Side-chain replacements in a helical minibinder against a Dehalogenimonas etheniformans cupin

This site asks a binder to cover exposed hydrophobic side chains while accommodating the polar groups scattered among them. It spans a strand surface, a short helix and several loops on a cupin from Dehalogenimonas etheniformans. The binder is a 93-residue helical minibinder. All structures and binding effects described here are computed, and none is measured.

Target sequence: MTNEILHKSFKTPDQTMTPPNTKVEIVKLGDYTFTKYTFQPGWRWSKDIKPIMKTDFDQVPHVAYQISGRMVIKLAQGKEVEVGPDEPNIVPAGHDAWVIGNEPAVYLTVEMGTKG

Starting binder sequence: NKMLKKFLKKLQKMYKKLKKDAEKFFKRVDAGKASDKETQKQMIKFFHHRQMMLQHLAKAKKARAKDKELLRKFRQVEKDWDELFNEFQRKTN

A model of the two together, with the target as the first chain:
Amino acid sequence: MTNEILHKSFKTPDQTMTPPNTKVEIVKLGDYTFTKYTFQPGWRWSKDIKPIMKTDFDQVPHVAYQISGRMVIKLAQGKEVEVGPDEPNIVPAGHDAWVIGNEPAVYLTVEMGTKG
Amino acid sequence: NKMLKKFLKKLQKMYKKLKKDAEKFFKRVDAGKASDKETQKQMIKFFHHRQMMLQHLAKAKKARAKDKELLRKFRQVEKDWDELFNEFQRKTN
């Protein structure tokens, strides 16, 4: 770990991808990967991702922050939580999620890698 | 750590399979034969598996793996996935 302040704007991401109804922008800072998702209205993991991944639920856990828009996150056991702007959230593996309303949902996750 | 070695083997195996599938897709893109539906499927498959890979790397870092050779292998896997991501970006942008 450096003794430097690391920073970078998502305006100049290190990587991008545009899956259906989704924009993904990635910034890497030291050991951490910051991933910003822009989900369009109508996006739902079980509709858009599940047919490809073939698991009953999303198995990727998240440490996250809702920047804007609103989403529902539903656990495999049935519990649902609506998350909205300015809300951190921690989501375990085994969930579905979908955008609610007519606004895009912008969602930030942080993952630790091994680059250091 | 025995569990971390299992994760590493799973990540290496997943990478090899995804790289092979991706290279077939890239050839179809280069030939102008990749449909939008095929491109969507490949992007979803790759990206979702990459996010799972990051979770396994996070577990290795959290475990404070002291085996430097094991850590080097995890860093190599991360580098390999990163290079594949960059190729996907080039082929789909």
């Amino acid at each position: 770990m450096t003794n430097e302040i690391l920073h970078k704007s998502f305006k100049t991401p290190d990587q991008t991808m545009t899956p259906p109804n989704t924009k993904v922008e990635i910034v890497k800072l030291g050991d951490y990967t910051f991933t910003k998702y822009t989900f369009q209205p109508g996006w739902r993991w079980s509709k858009d991702i599940k047919p490809i991944m073939k698991t009953d639920f999303d198995q990727v856990p998240h440490v996250a922050y809702q920047i804007s828009g609103r989403m529902v996150i539903k656990l495999a056991q049935g519990k649902e939580v609506e998350v909205g702007p300015d809300e951190p959230n921690i989501v375990p593996a085994g969930h579905d999620a979908w955008v609610i309303g007519n606004e895009p949902a912008v969602y930030l996750t942080v993952e630790m890698g091994t680059k250091g | 750590n025995k569990m971390l070695k299992k994760f590493l083997k799973k990540l290496q195996k997943m990478y090899k399979k995804l790289k092979k599938d991706a290279e077939k897709f890239f050839k179809r893109v280069d030939a102008g034969k990749a449909s939008d539906k095929e491109t969507q499927k490949q992007m979803i498959k790759f990206f979702h598996h990459r996010q799972m890979m990051l979770q396994h790397l996070a577990k290795a870092k959290k475990a404070r793996a002291k085996d430097k050779e094991l850590l080097r292998k995890f860093r190599q896997v991360e580098k390999d996935w990163d290079e594949l991501f960059n190729e996907f970006q080039r082929k789909t942008n």

In the starting model, binder helix 2 runs past target Pro20, Ile52 and Met53 toward the loop containing Met112 and Thr114. Helix 3 meets that loop and the strands bearing target Gln15, Met17 and Lys28. Each variant is made from and compared with the baseline, the best design up to that point. Replacements always refer to the binder.

(1) Arg50Trp increases predicted affinity greatly and becomes the baseline. The arginine in helix 2 sits near target Lys28, a like charge, whereas the tryptophan packs against target Ile26. In this pose, exchanging repulsion for a hydrophobic contact probably accounts for the gain.

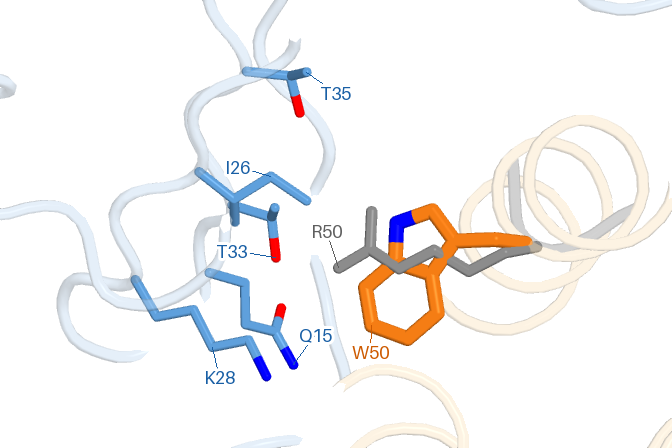
Arg50Trp near target Ile26 and Lys28, with the old side chain gray, the new one orange and target residues blue. Dashes in these pictures mark polar contacts in a single prediction; the discussion ignores those that don't recur across predictions.

(2) With Leu57Asn, predicted affinity decreases, and the baseline stands. Both side chains lie against target Thr114 from helix 2. The amide gains no hydrogen bond here, so it may give up hydrophobic surface for nothing in return.

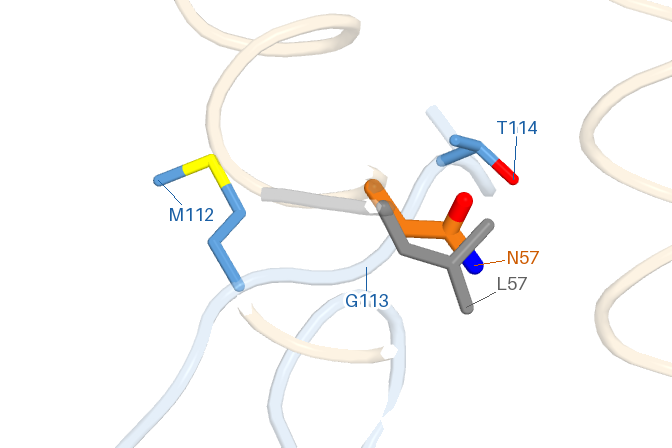
Leu57Asn beside target Met112, Gly113 and Thr114.

(3) Ala60Val is predicted to be tolerated, with essentially no change, and is not kept. The alanine in helix 2 has no stable target contact. Valine reaches target Thr114, but this added packing appears to count for little.

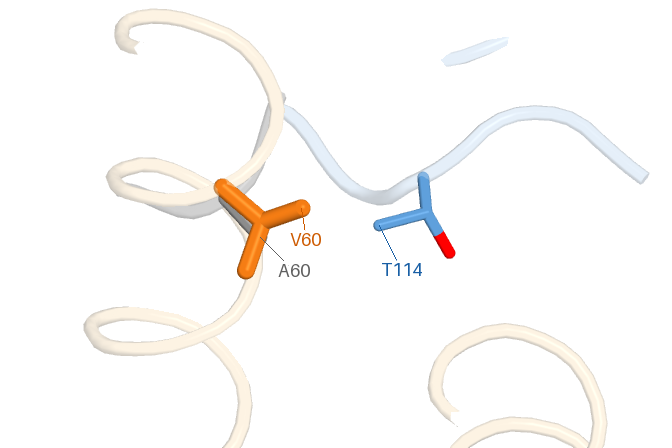
Ala60Val with target Thr114.

(4) His48Tyr is predicted to be severely damaging and is set aside. The histidine in helix 2 rests against target Trp45 and Met53. Tyrosine keeps Met53 but leaves Trp45, touching target Val60 and hydrogen bonding to the Gln59 backbone. The binder shifts and binder Lys41 loses target Ile52, suggesting that the larger ring does not fit the original arrangement.

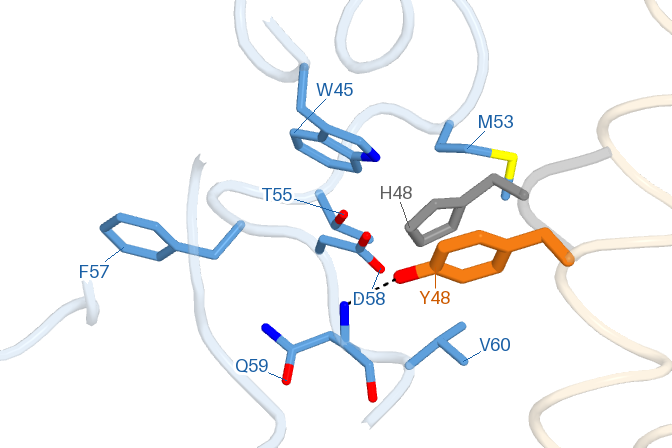
His48Tyr among target Trp45, Met53, Gln59 and Val60.

(5) Leu57Arg decreases predicted affinity and is not adopted. Arginine retains the leucine's contact with target Thr114, adds Gly113 and hydrogen bonds to target Thr33. Meanwhile, binder Lys61 no longer packs against target Asp31. A second positive charge so near that lysine may offset the new contacts.

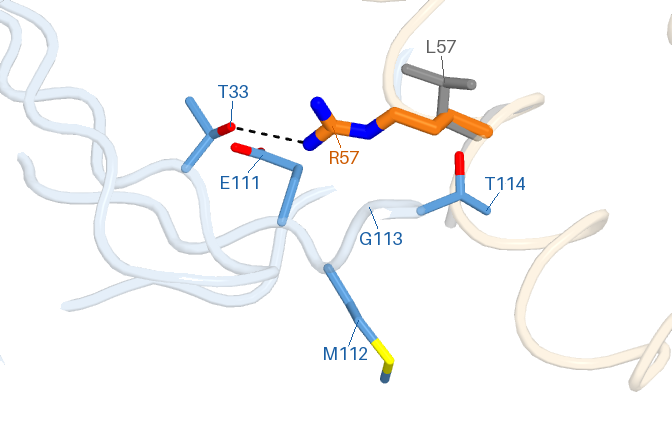
Leu57Arg with target Thr33, Gly113 and Thr114.

(6) For Tyr15Phe + Leu57Asn, predicted affinity again decreases, leaving the baseline unchanged. Position 15 in helix 1 has no persistent target contact with either ring, and Asn57 lies against target Thr114 as the leucine does. Variant 2 suggests that the asparagine suffices to explain the decline.

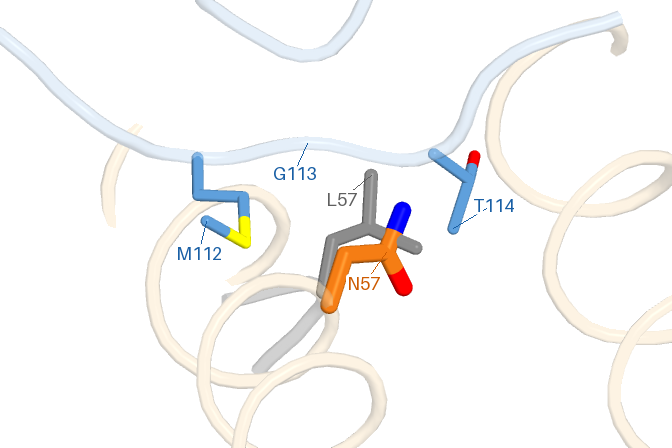
Leu57Asn in the double variant, beside target Met112, Gly113 and Thr114.

(7) Arg75Lys + Gln89Ile lowers predicted affinity sharply and is discarded. Both positions are in helix 3, and either basic residue at 75 only grazes target Thr114. Gln89 packs against target Thr16 and hydrogen bonds to its backbone, whereas isoleucine merely brushes target Asp14 and Gln15. Losing the bond is a plausible cause, although the replacements are not separated.

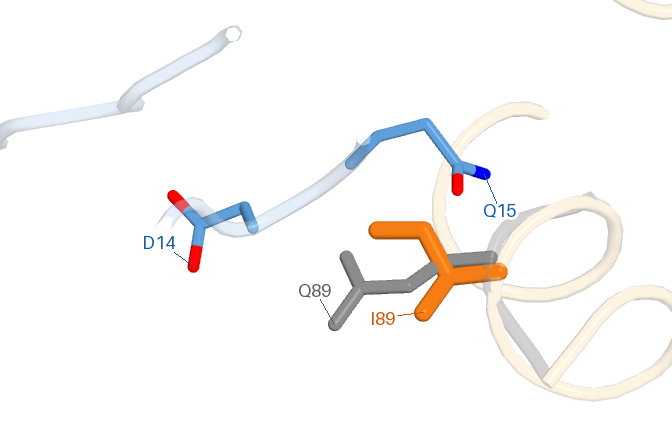
Gln89Ile near target Asp14 and Gln15, with the old binder laid onto the new pose.

(8) Leu57Gly + Glu78Lys is predicted to be highly damaging, so the baseline remains. Glycine gives up most of the leucine's contact with target Thr114 and generally destabilizes helices. In helix 3, Glu78 hydrogen bonds to that threonine, while lysine only packs against target Gly113. Either change could loosen the hold on this loop.

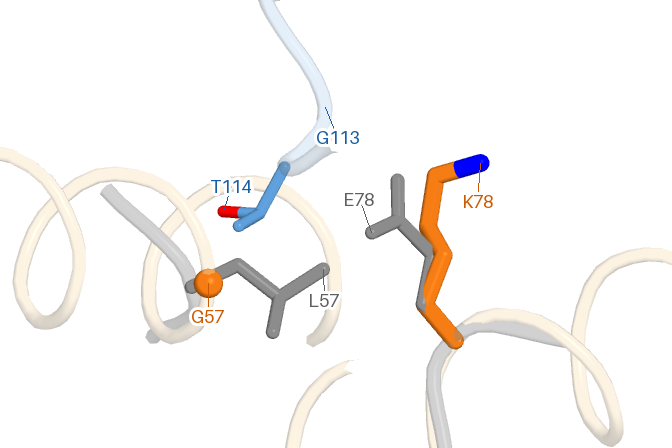
Glu78Lys and Leu57Gly near target Gly113 and Thr114, with the old binder laid onto the new pose.

(9) Phe47Tyr + Leu57Ile brings a large decrease in predicted affinity and is rejected. Phe47 in helix 2 packs against target Met17, Val24 and Tyr37; tyrosine trades Met17 for Pro19. Isoleucine keeps target Thr114 and adds Gly113, but binder Ala58 loses its backbone hydrogen bond to target Met112. A hydroxyl in hydrophobic surroundings and a β-branched residue in a helix could each contribute.

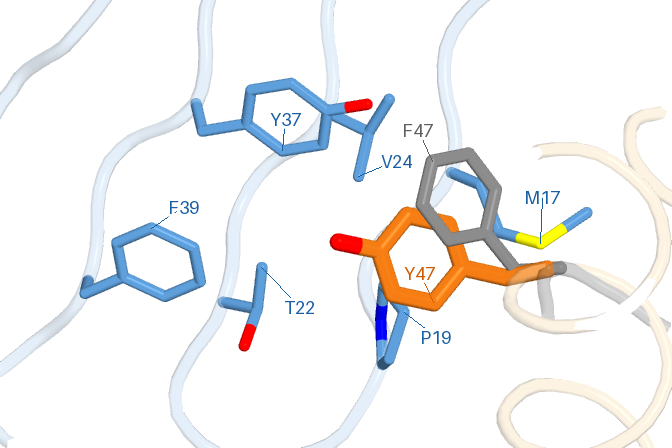
Phe47Tyr among target Met17, Pro19, Val24 and Tyr37.

(10) Predicted affinity decreases with Phe74Ser, which is not retained. Both residues at this helix 3 position make only marginal contact with target Thr114, and binder Lys61 loses its packing on target Asp31. Direct contacts explain little; the ring may help support the binder's own helices.

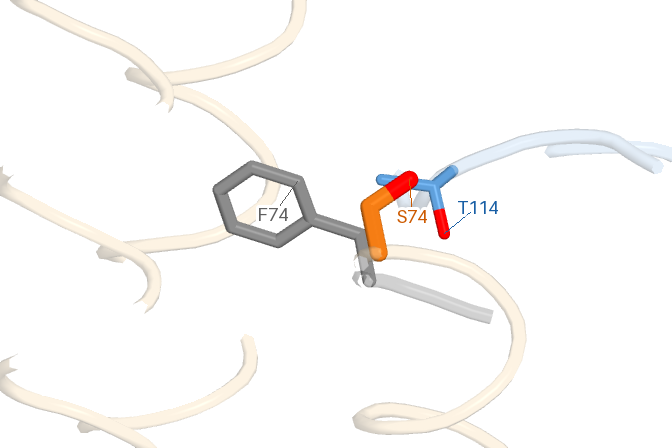
Phe74Ser with target Thr114.

(11) Ile44Met + Ala58Asp is predicted to be strongly damaging and is dropped. Ile44 in helix 2 packs against target Pro20, Ile49 and Ile52, whereas methionine meets Met17 and Pro19. Ala58 rests on target Met112 with a backbone hydrogen bond, but aspartate scarcely reaches it. Leaving the hydrophobic helix surface and placing a charge beside a methionine may both be costly.

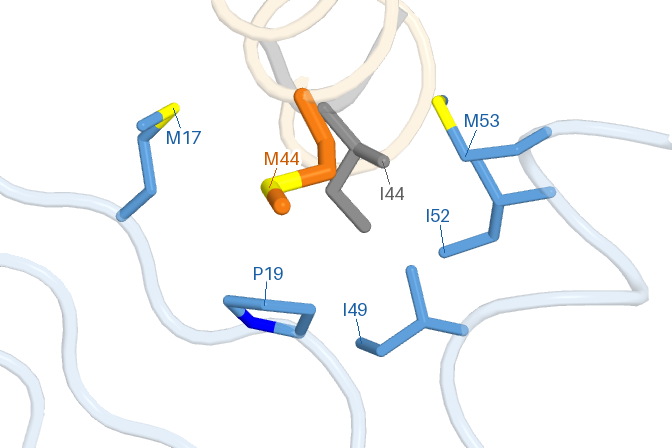
Ile44Met with target Met17, Pro19, Ile49 and Ile52, the old binder laid onto the new pose.

(12) Asn93Asp leaves predicted affinity about the same and is not carried forward. The terminal asparagine only skims target Thr16 and Thr18, and aspartate has no lasting contact. This position seems too peripheral for the charge to matter.

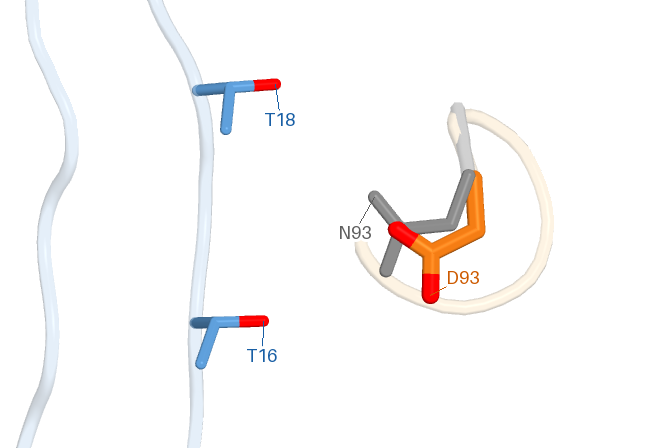
Asn93Asp near target Thr16 and Thr18.

(13) Lys45Gln + Lys61Met is predicted to be very damaging and is not kept. In helix 2 of the baseline, Lys45 lightly touches target Ile52 and Met53, while Lys61 packs against target Met112 and forms a salt bridge with Asp31. Methionine cannot form that bridge. However, the variant cannot be placed reliably on the target, so its contacts and the cause remain uncertain.

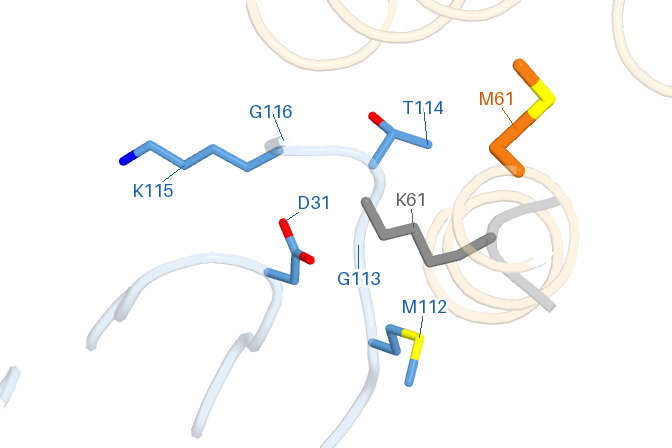
Lys61Met near target Asp31 and Met112, with the variant laid onto the earlier design's pose.

(14) With Glu78Asn + Phe85Leu, predicted affinity decreases steeply, and the baseline holds. The shorter Asn78 loses the hydrogen bond to target Thr114. Further along helix 3, Phe85 covers target Gln15, Thr16, Met17 and Ile26, while leucine keeps only Gln15 and Met17. Binder Ala58 also loses target Met112. Reduced reach at either position could be responsible.

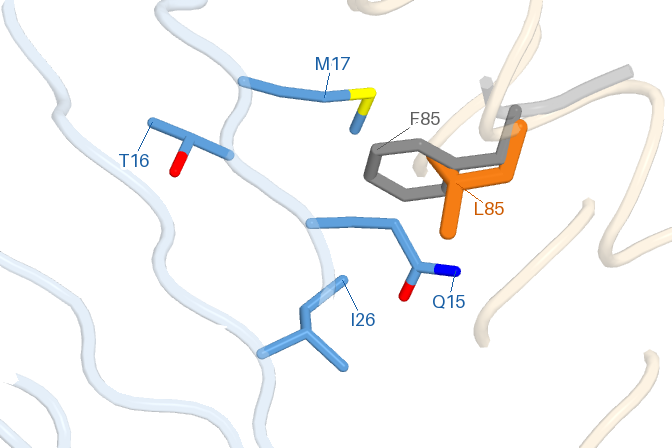
Phe85Leu against target Gln15, Thr16, Met17 and Ile26.

(15) Trp50Arg + Leu57Gln is predicted to be advantageous and becomes the baseline. The binder shifts, and Arg50 packs against target Ile26, as tryptophan does, while also hydrogen bonding to Thr35 and Tyr37. Gln57 leaves target Thr114 and lightly touches Glu111, Met112 and Gly113. Binder Gln40 moves from target Pro20 to hydrogen bond with Thr18. This sequence differs from the start only by Leu57Gln, so the glutamine apparently allows a pose in which the arginine finds polar partners.

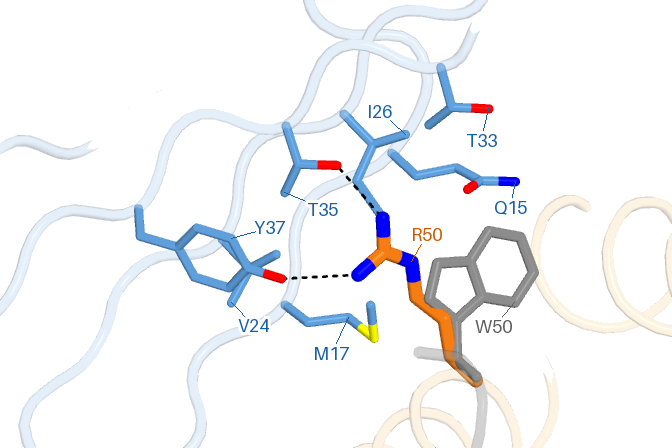
Trp50Arg with target Ile26, Thr35 and Tyr37.

(16) Arg50Trp, made on the Gln57 baseline, decreases predicted affinity greatly and is rejected. Tryptophan keeps target Ile26 but loses the hydrogen bonds to Thr35 and Tyr37. The binder slides back, with its Gln40 and Ile44 returning to target Pro20. The contrast with variant 1 indicates that positions 50 and 57 are coupled, probably through the pose they jointly support.

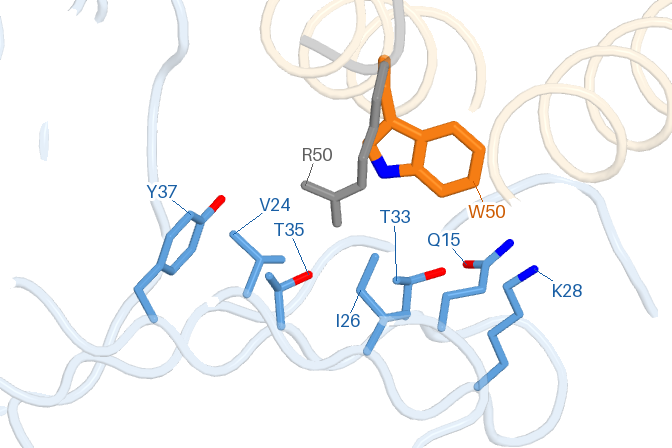
Arg50Trp in the Gln57 design, near target Ile26, Thr35 and Tyr37.

(17) Asp82Glu is predicted to be damaging, and the aspartate stays. From helix 3, Asp82 both hydrogen bonds to target Gln15 and forms a salt bridge with Lys28. Glutamate keeps the bridge but loses the Gln15 bond, and binder Glu78 also pairs with Lys28. The shorter acid seems better sized to serve both partners.

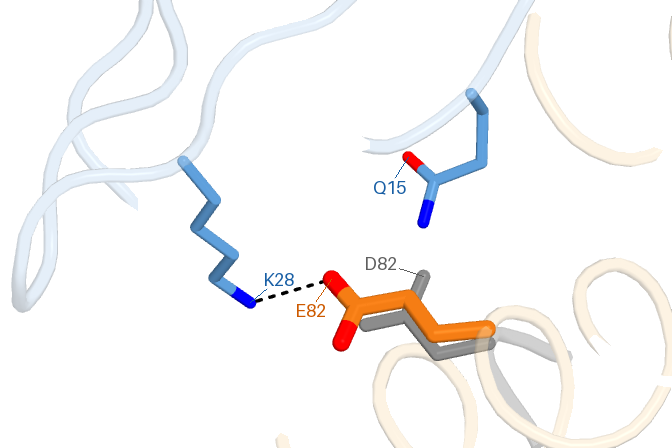
Asp82Glu with target Gln15 and Lys28.

(18) His56Phe + Gln57Asn increases predicted affinity and becomes the baseline. Position 56 in helix 2 has no stable target contact before or after. Asn57 replaces the glutamine's glancing contacts with a hydrogen bond to the target Met112 backbone, and binder Arg75 gains a hydrogen bond to target Thr114 and packs against Lys115. The shorter amide may suit this pose, unlike that of variant 2, but an indirect contribution from Phe56 cannot be excluded.

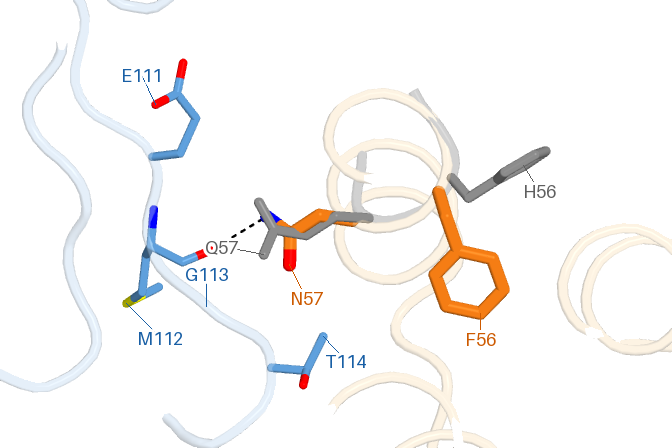
Gln57Asn and His56Phe near target Glu111, Met112, Gly113 and Thr114.

(19) Phe47Ala + Gln89Ile causes a large decrease in predicted affinity and is discarded. Phe47 now nestles among target Met17, Pro19, Ile49 and Ile52, and Gln89 hydrogen bonds to the backbone of target Asp14 and Thr16. The variant adopts a different pose, with Ala47 on target Met53 and Ile89 on Gln15 and Lys28. Removing a hydrophobic anchor and a polar one together probably explains this, though their shares are unknown.

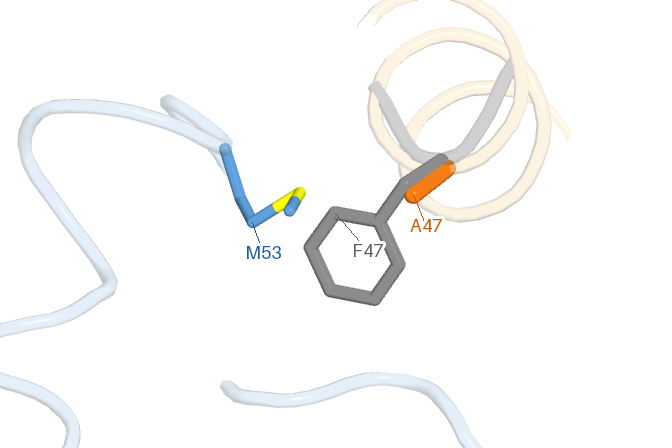
Phe47Ala with target Met53, the old binder laid onto the new pose.

The best design overall is variant 18, which differs from the start by His56Phe + Leu57Asn. Its predicted affinity is far higher than that of the starting binder, and its interface is modelled with confidence.

Final binder sequence: NKMLKKFLKKLQKMYKKLKKDAEKFFKRVDAGKASDKETQKQMIKFFHHRQMMLQFNAKAKKARAKDKELLRKFRQVEKDWDELFNEFQRKTN

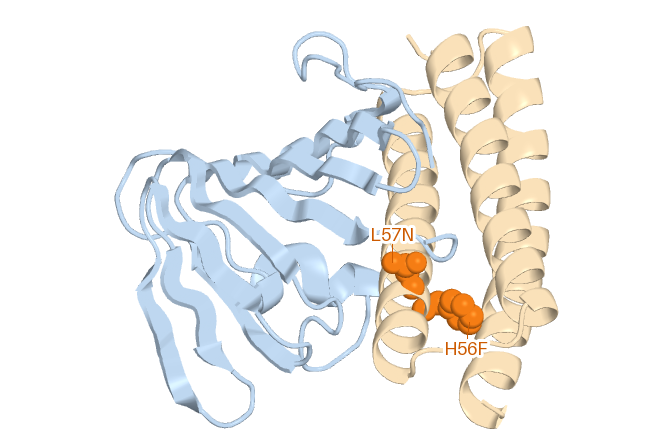
The final complex, with the target pale blue, the binder pale orange and side chains that differ from the start shown as orange spheres.

The predictions favor a hydrophobic center on the binder, with Met43, Ile44 and Phe47 covering the patch formed by target Met17, Pro19, Ile49 and Ile52. Beside it, they favor histidine over tyrosine at 48, against target Met53, and phenylalanine at 85, over target Gln15 and Met17. Support for binder residues 44, 47 and 85 comes from paired replacements, and for Met43 from contacts alone.

Around this center, the models prefer polar side chains of the appropriate length. Binder Arg50 reaches target Thr35 and Tyr37, Asn57 meets the Met112 backbone, Asp82 links Gln15 and Lys28, and Gln89 bonds to the backbone of Asp14 and Thr16. Positions 50 and 57 are best chosen together: tryptophan is favored alongside leucine, but arginine paired with an amide does better still. The predictions argue against enlarging His48, lengthening Asp82, shrinking Phe74 to serine, and combinations that strip away aromatic packing or polar anchors, while the changes tried at peripheral positions 60 and 93 offer little.